The target was a DsrE family protein from a Xanthomonadales bacterium, possibly a single domain of it, with this sequence: MKALIFVTENHLSANVQWQYDRVMALLSYDYDVSLVFMNEGVSQLQSKMWNILGLMEVNQVYVFESGNELNTRLEYEVITISEIKELIAQVDIVI

Its binding site was a mostly helical surface, and the starting design against it was a 65-residue helical minibinder: SIMERHFKKLLKRIEEQKEWGKKHPDEMIMLLRKLARAWERVLGSPKAAKRLIEIAEEVEKEANS

Folding the sequences together gives this model.
Amino acid sequence: MKALIFVTENHLSANVQWQYDRVMALLSYDYDVSLVFMNEGVSQLQSKMWNILGLMEVNQVYVFESGNELNTRLEYEVITISEIKELIAQVDIVI
Amino acid sequence: SIMERHFKKLLKRIEEQKEWGKKHPDEMIMLLRKLARAWERVLGSPKAAKRLIEIAEEVEKEANS
Repeated sequence: MKALIFVTENHLSANVQWQYDRVMALLSYDYDVSLVFMNEGVSQLQSKMWNILGLMEVNQVYVFESGNELNTRLEYEVITISEIKELIAQVDIVI
Repeated sequence: SIMERHFKKLLKRIEEQKEWGKKHPDEMIMLLRKLARAWERVLGSPKAAKRLIEIAEEVEKEANS
């Protein structure tokens, strides 16, 4: 089952913890998880909070409109709006 | 149950990472606590969450011995 998650808010948002908990639940159920970091959410990728994705072998980490290379240990791909539309069409759940 | 089957599979994956967890106890403890929170708050299984916390406490105890 494929899930696509948009991470759009900075780490101070009240929604970040519930979104994080939902991603962890999906991973514990062996969902095929893709994450798109964009807007203020790009700053979360530079924090250590998502480093756990490497431990859970999540390979589908995307960044939209970051500009320059980010300071992170995670491998990510820069993604276009056209590619985002393709991802939305391919998944069972968007969060 | 489907939930119990997924939890047993998760515990097996955690056991497979036991040697890594001994070398990286702080990261393993954090992983287990984040999984426990998800099992309690999203999946509605405080029993599974408690088991995951007990495993995290075992990792912490071994790291401090």

The target's site combined nonpolar and aromatic residues, including Tyr20, Met24, Ala25, Tyr29, Ile52, Leu55 and Met56, with polar ones such as Ser28 and the acidic Asp21, Asp30 and Glu57. All structures and outcomes here were computed predictions, not measurements. Each round mutated the best design so far, called the baseline, and was compared with it.

In round 1, once L43E was made, the binder was predicted to grip the target more loosely than the baseline did. Leu43, on the binder's second helix, had rested against target Ala25 and Tyr29. With glutamate there, the binder could not be placed reliably on the target. A likely reason was the cost of drawing a charged group out of water and onto a largely nonpolar patch.

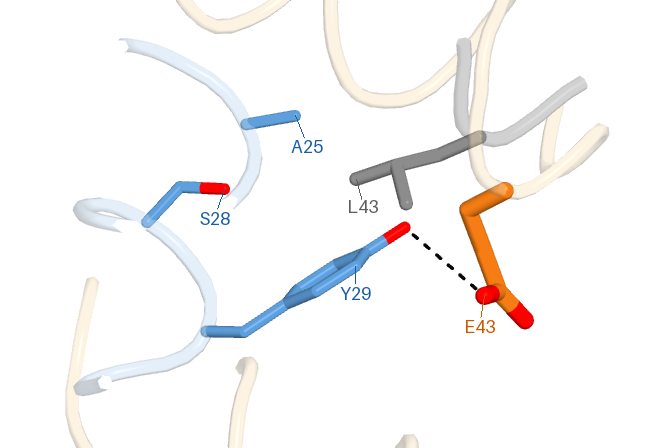
L43E is shown with the old side chain in gray, the new one in orange, and target Ala25, Ser28 and Tyr29 in blue. Throughout, dashed lines are the polar contacts of just the one model drawn; some don't hold up in repeat predictions, and the text doesn't count them.

When R37K was made in round 2, predicted binding went down. Arg37, also on the binder's second helix, had lain against target Gln17 and Asp21 and formed a salt bridge with the latter. Lysine kept the positive charge, yet the binding arrangement became uncertain. Arginine's longer reach and broad, hydrogen-bonding guanidinium group may have mattered as well as its charge.

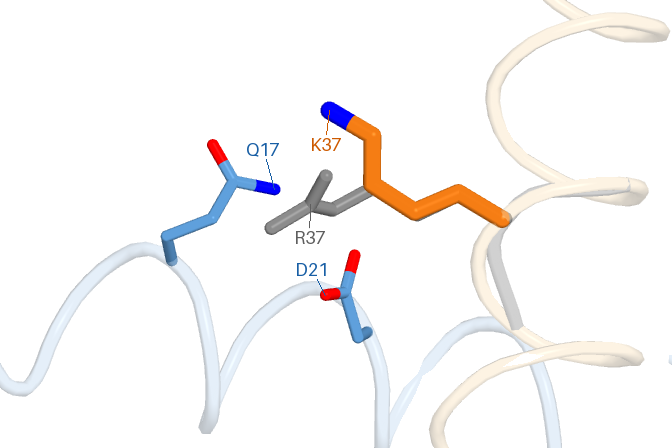
R37K is overlaid on the baseline's pose beside target Gln17 and Asp21.

In the R37Y variant of round 3, the binder's modelled hold on the target was weaker. Tyrosine offered bulk and a hydroxyl group but could not form a salt bridge with target Asp21. No dependable complex emerged, suggesting that size alone could not stand in for arginine either.

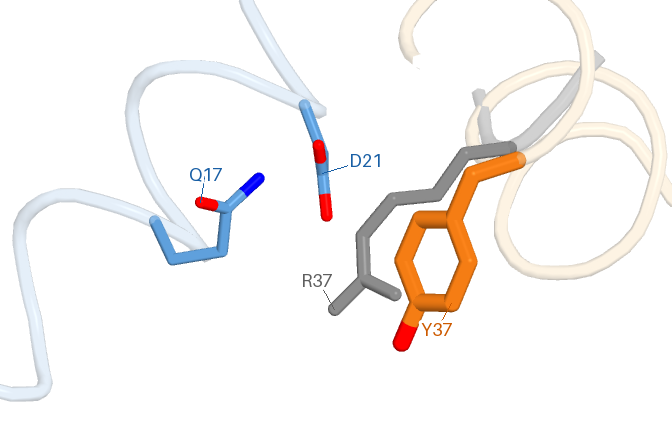
R37Y is shown with target Gln17 and Asp21.

In round 4, L10E/R37A appeared in the model to leave the binder worse at binding. Leu10, on its first helix, had only grazed target Ser28, while alanine at position 37 removed the group that paired with target Asp21. Losing that pairing was a plausible cause, but the variant's placement was uncertain and the two mutations' effects could not be separated.

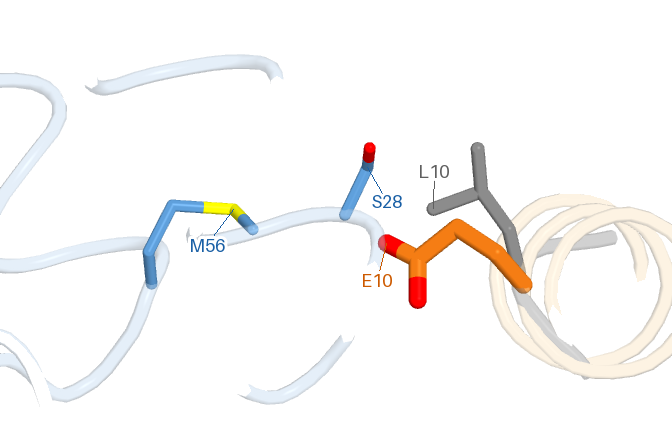
L10E is overlaid on the baseline's pose near target Ser28 and Met56.

For K34R, in round 5, the predicted outcome was a loss of affinity. Lys34, on the binder's second helix, had nestled against target Tyr20, Met24 and Ile52, probably using the hydrocarbon part of its side chain. Arginine gave no well-defined complex, perhaps because its wider tip fitted those neighbours poorly. Exchanging lysine and arginine had now been unfavorable in both directions, at different positions.

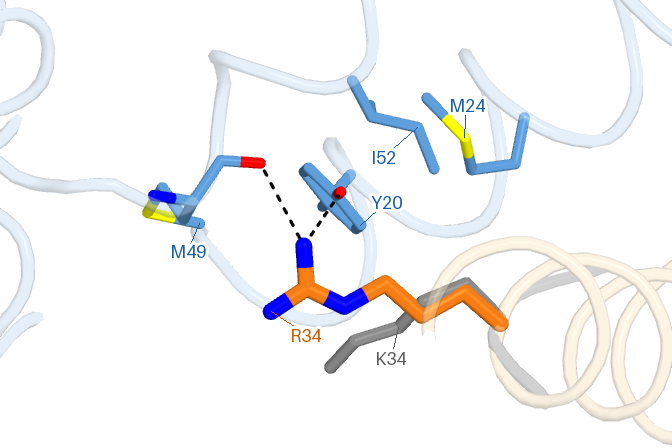
K34R is shown among target Tyr20, Met24, Met49 and Ile52.

Round 6 tried R13Y/L43D, whose computed affinity was lower than the baseline's. Arg13, on the binder's first helix, had formed a salt bridge with target Asp30, which tyrosine could not reproduce. Aspartate at position 43 put a charge where leucine had met target Ala25 and Tyr29, echoing round 1. Either mutation could have contributed, and no reliable binding geometry was found. The starting design remained the baseline.

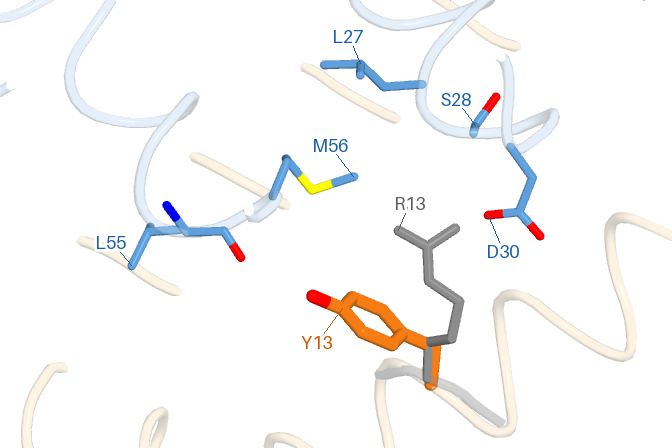
R13Y is overlaid on the baseline's pose with target Leu27, Ser28, Asp30, Leu55 and Met56.

Once H6K was made in round 7, the binder was predicted to grip more tightly than the baseline. His6, on its first helix, had leaned on target Tyr29. Lysine kept that contact and added a hydrogen bond to the same residue's backbone, which its long, flexible side chain probably helped it reach. The gain came even though binder Arg13 lost its salt bridge with target Asp30. H6K was carried forward.

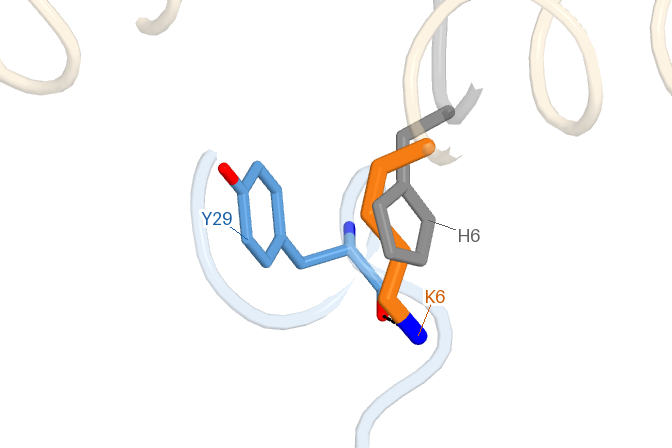
H6K is shown beside target Tyr29.

When Q17K was added in round 8, predicted binding rose sharply. The binder's Gln17, on the first helix, had made no lasting contact with the target, whereas lysine donated a hydrogen bond to the backbone of target Leu55. Elsewhere, binder Arg13 regained its salt bridge with target Asp30, and binder Leu35 settled against target Ser28. The new anchor may therefore have steadied the wider interface. The baseline became H6K/Q17K.

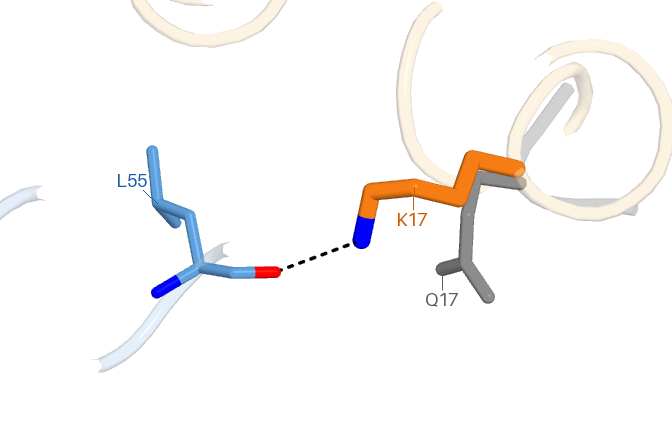
Q17K is shown beside target Leu55.

In the L10Y variant of round 9, the binder's predicted hold was far weaker. In this baseline, binder Leu10 sat against target Ser28. Tyrosine left the binder without a clear position on the target, possibly because its large, rigid ring and polar tip did not suit the space leucine had filled.

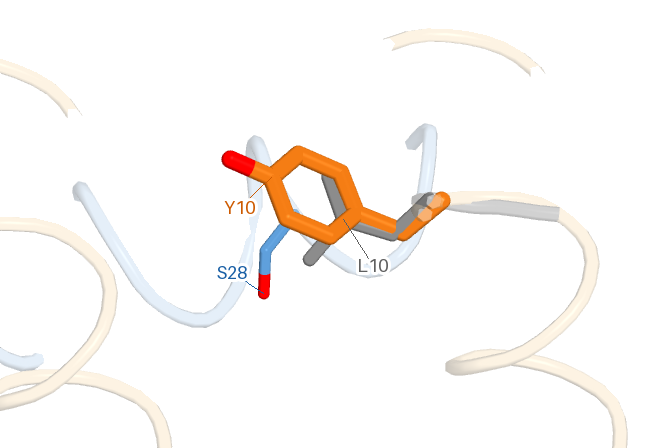
L10Y is overlaid on the baseline's pose next to target Ser28.

In round 10, I55L appeared in the model to leave the binder no better or worse at binding. Binder position 55 lay on the third helix, where neither isoleucine nor leucine made a consistent target contact. A swap between similar side chains away from the interface presumably changed little, and it was not kept.

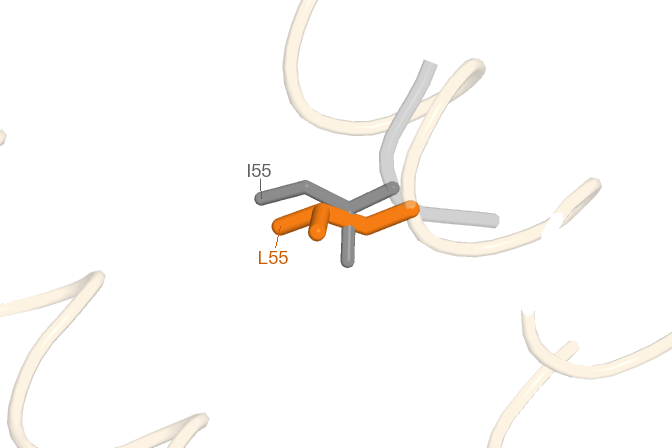
I55L is shown with no target residue near enough to draw.

For L10Q, in round 11, the predicted outcome was a large loss of affinity. Glutamine replaced the leucine that met target Ser28, and no trustworthy complex resulted. Because glutamine is fairly close to leucine in size, crowding alone seemed unlikely to explain the losses here. The position probably needed nonpolar character, whether for the interface or for the binder's own packing.

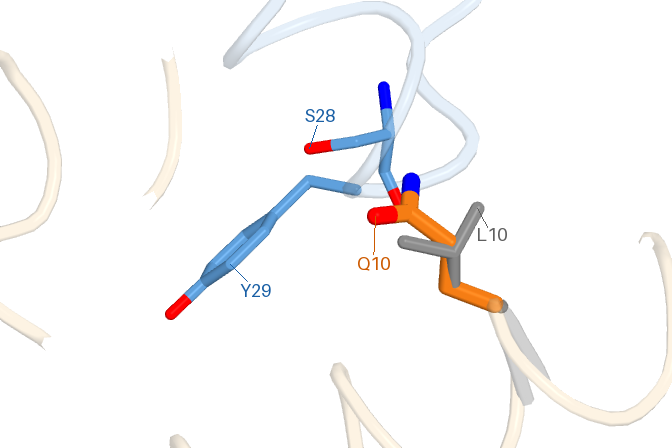
L10Q is overlaid on the baseline's pose near target Ser28 and Tyr29.

Round 12 tried M30I/L31N, whose computed affinity was far below the baseline's. On the binder's second helix, Met30 had only brushed target Ile52 and Leu55, while Leu31 had pressed against target Ile52 and Met56. The variant's binding arrangement was unresolved. Polar asparagine would be expected to suit that greasy patch poorly, although a contribution from M30I could not be excluded.

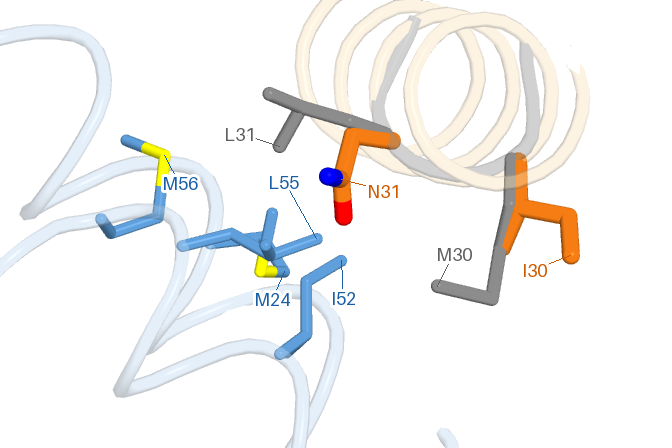
M30I/L31N is overlaid on the baseline's pose with target Met24, Ile52, Leu55 and Met56.

When R13Y was made alone in round 13, predicted binding went down. Binder Arg13 had hydrogen-bonded to the backbone of target Leu27 and Ser28 and paired with target Asp30. Tyrosine exchanged all this for glancing contact with target Leu55 and Met56, and binder Leu35 lost its contact with target Ser28. The ring apparently could not compensate for arginine's polar network.

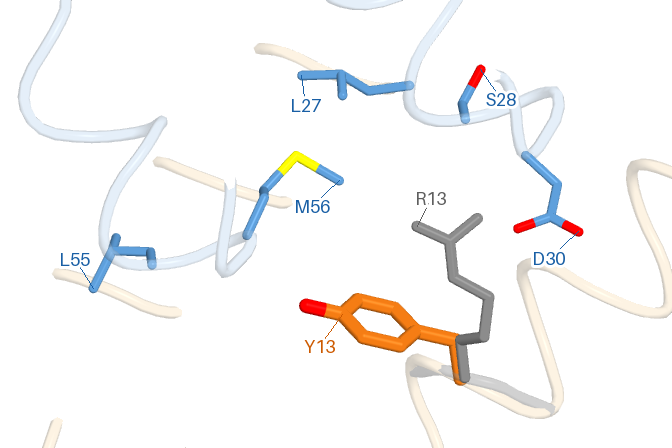
R13Y is shown with target Leu27, Ser28, Asp30, Leu55 and Met56.

In the L10N/V42N variant of round 14, the modelled hold was much weaker. Binder Leu10 had met target Ser28, and Val42, on the binder's second helix, had fitted against target Trp18, Asp21, Arg22 and Ala25. With both turned polar, the binder could not be positioned with confidence. This agreed with the earlier sensitivity of position 10 but left the separate importance of Val42 unknown.

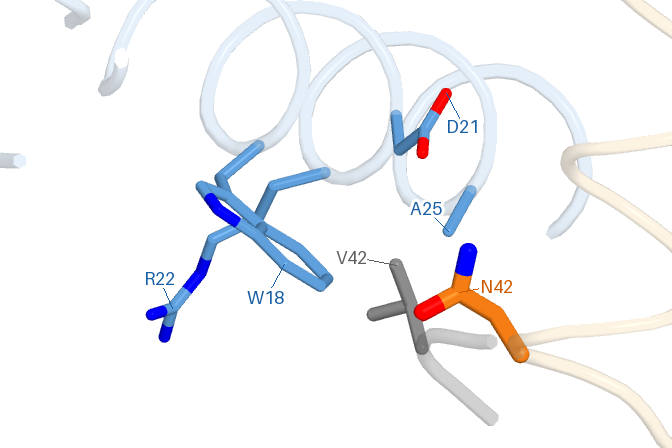
V42N is shown among target Trp18, Asp21, Arg22 and Ala25.

In round 15, R5E/W20I appeared in the model to leave the binder better at binding. Both positions lay on its first helix. Position 5 had no stable target contact before or after, and Ile20 only skimmed target Leu55, where Trp20 had rested. Binder Lys17 and Leu31 now both lay against that leucine, and Lys17 gained a salt bridge with target Glu57. Meanwhile, binder Leu35 and Val42 lost contact with target Ser28 and Arg22, respectively. Removing the bulky tryptophan may have let its neighbours approach, but neither mutation was tested alone. Both joined the baseline.

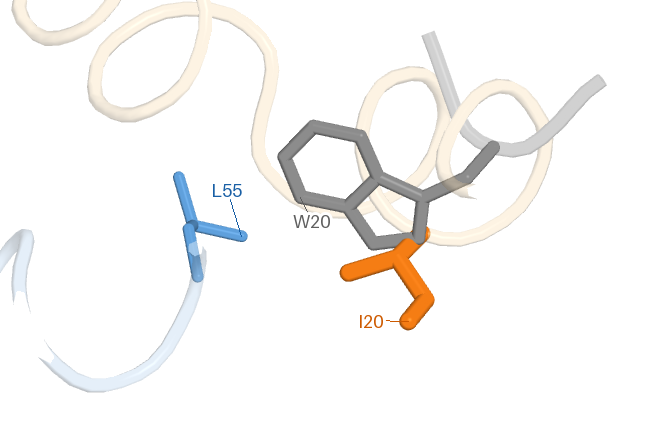
W20I is shown beside target Leu55.

For L31W, in round 16, the predicted outcome was a large loss of affinity. Tryptophan contacted target Ile52, Leu55 and Met56, just as leucine had, so its immediate partners did not explain the result. Although binder Ile20 gained packing against target Leu55, binder Arg13 lost its salt bridge with target Asp30, and binder Met30 and Leu35 lost contact with target Ile52 and Met24, respectively. The larger ring may have wedged the surfaces apart, and it was not kept.

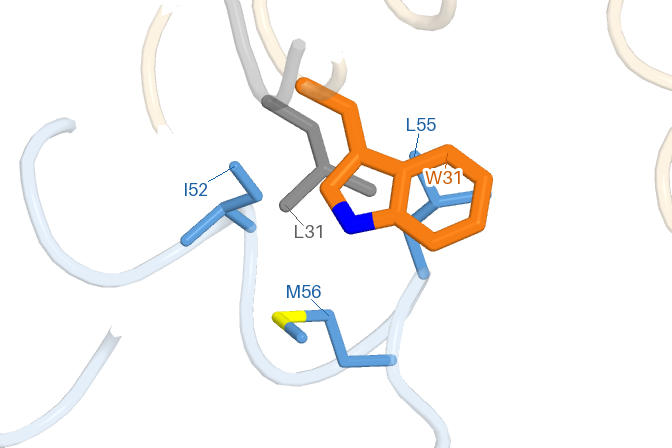
L31W is shown with target Ile52, Leu55 and Met56.

The best design overall carried R5E/H6K/Q17K/W20I and was predicted to bind far better than the start, with a confidently modelled interface: SIMEEKFKKLLKRIEEKKEIGKKHPDEMIMLLRKLARAWERVLGSPKAAKRLIEIAEEVEKEANS

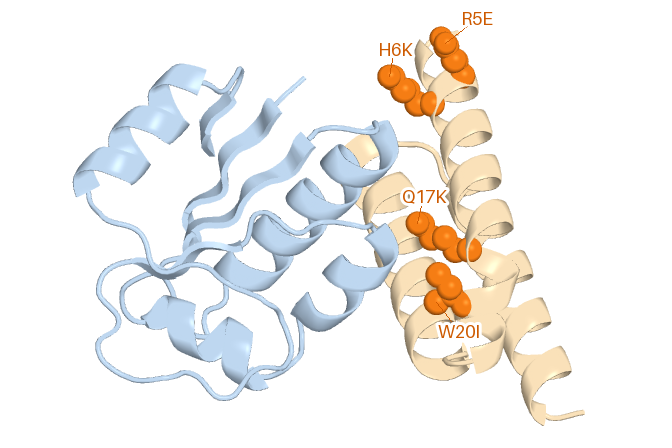
The final complex is shown with the target in pale blue, the binder in pale orange, and side chains that differ from the start as orange spheres.

Taken together, the predictions favored a binder with closely fitted nonpolar contacts and long, positively charged side chains around them. They preferred leucine at binder position 10 against target Ser28, at 31 against target Ile52, Leu55 and Met56, and at 43 against target Ala25 and Tyr29. Binder Met30, Leu35, Ala38, Trp39 and Val42 completed the packing, and binder Glu27 paired with target Arg73, though none of these was tested alone.

Among the binder's charged residues, the predictions favored Lys6 and Lys17, where adding lysine brought hydrogen bonds to the target's backbone, although only that of Lys17 persisted in the final model, alongside its salt bridge with target Glu57. They also favored binder Arg13 for target Asp30, binder Arg37 for target Asp21, and binder Lys34 against target Tyr20, Met24 and Ile52. They argued against charged or polar replacements for the interface leucines, large rings at positions 10, 13, 31 and 37, and treating lysine and arginine as interchangeable.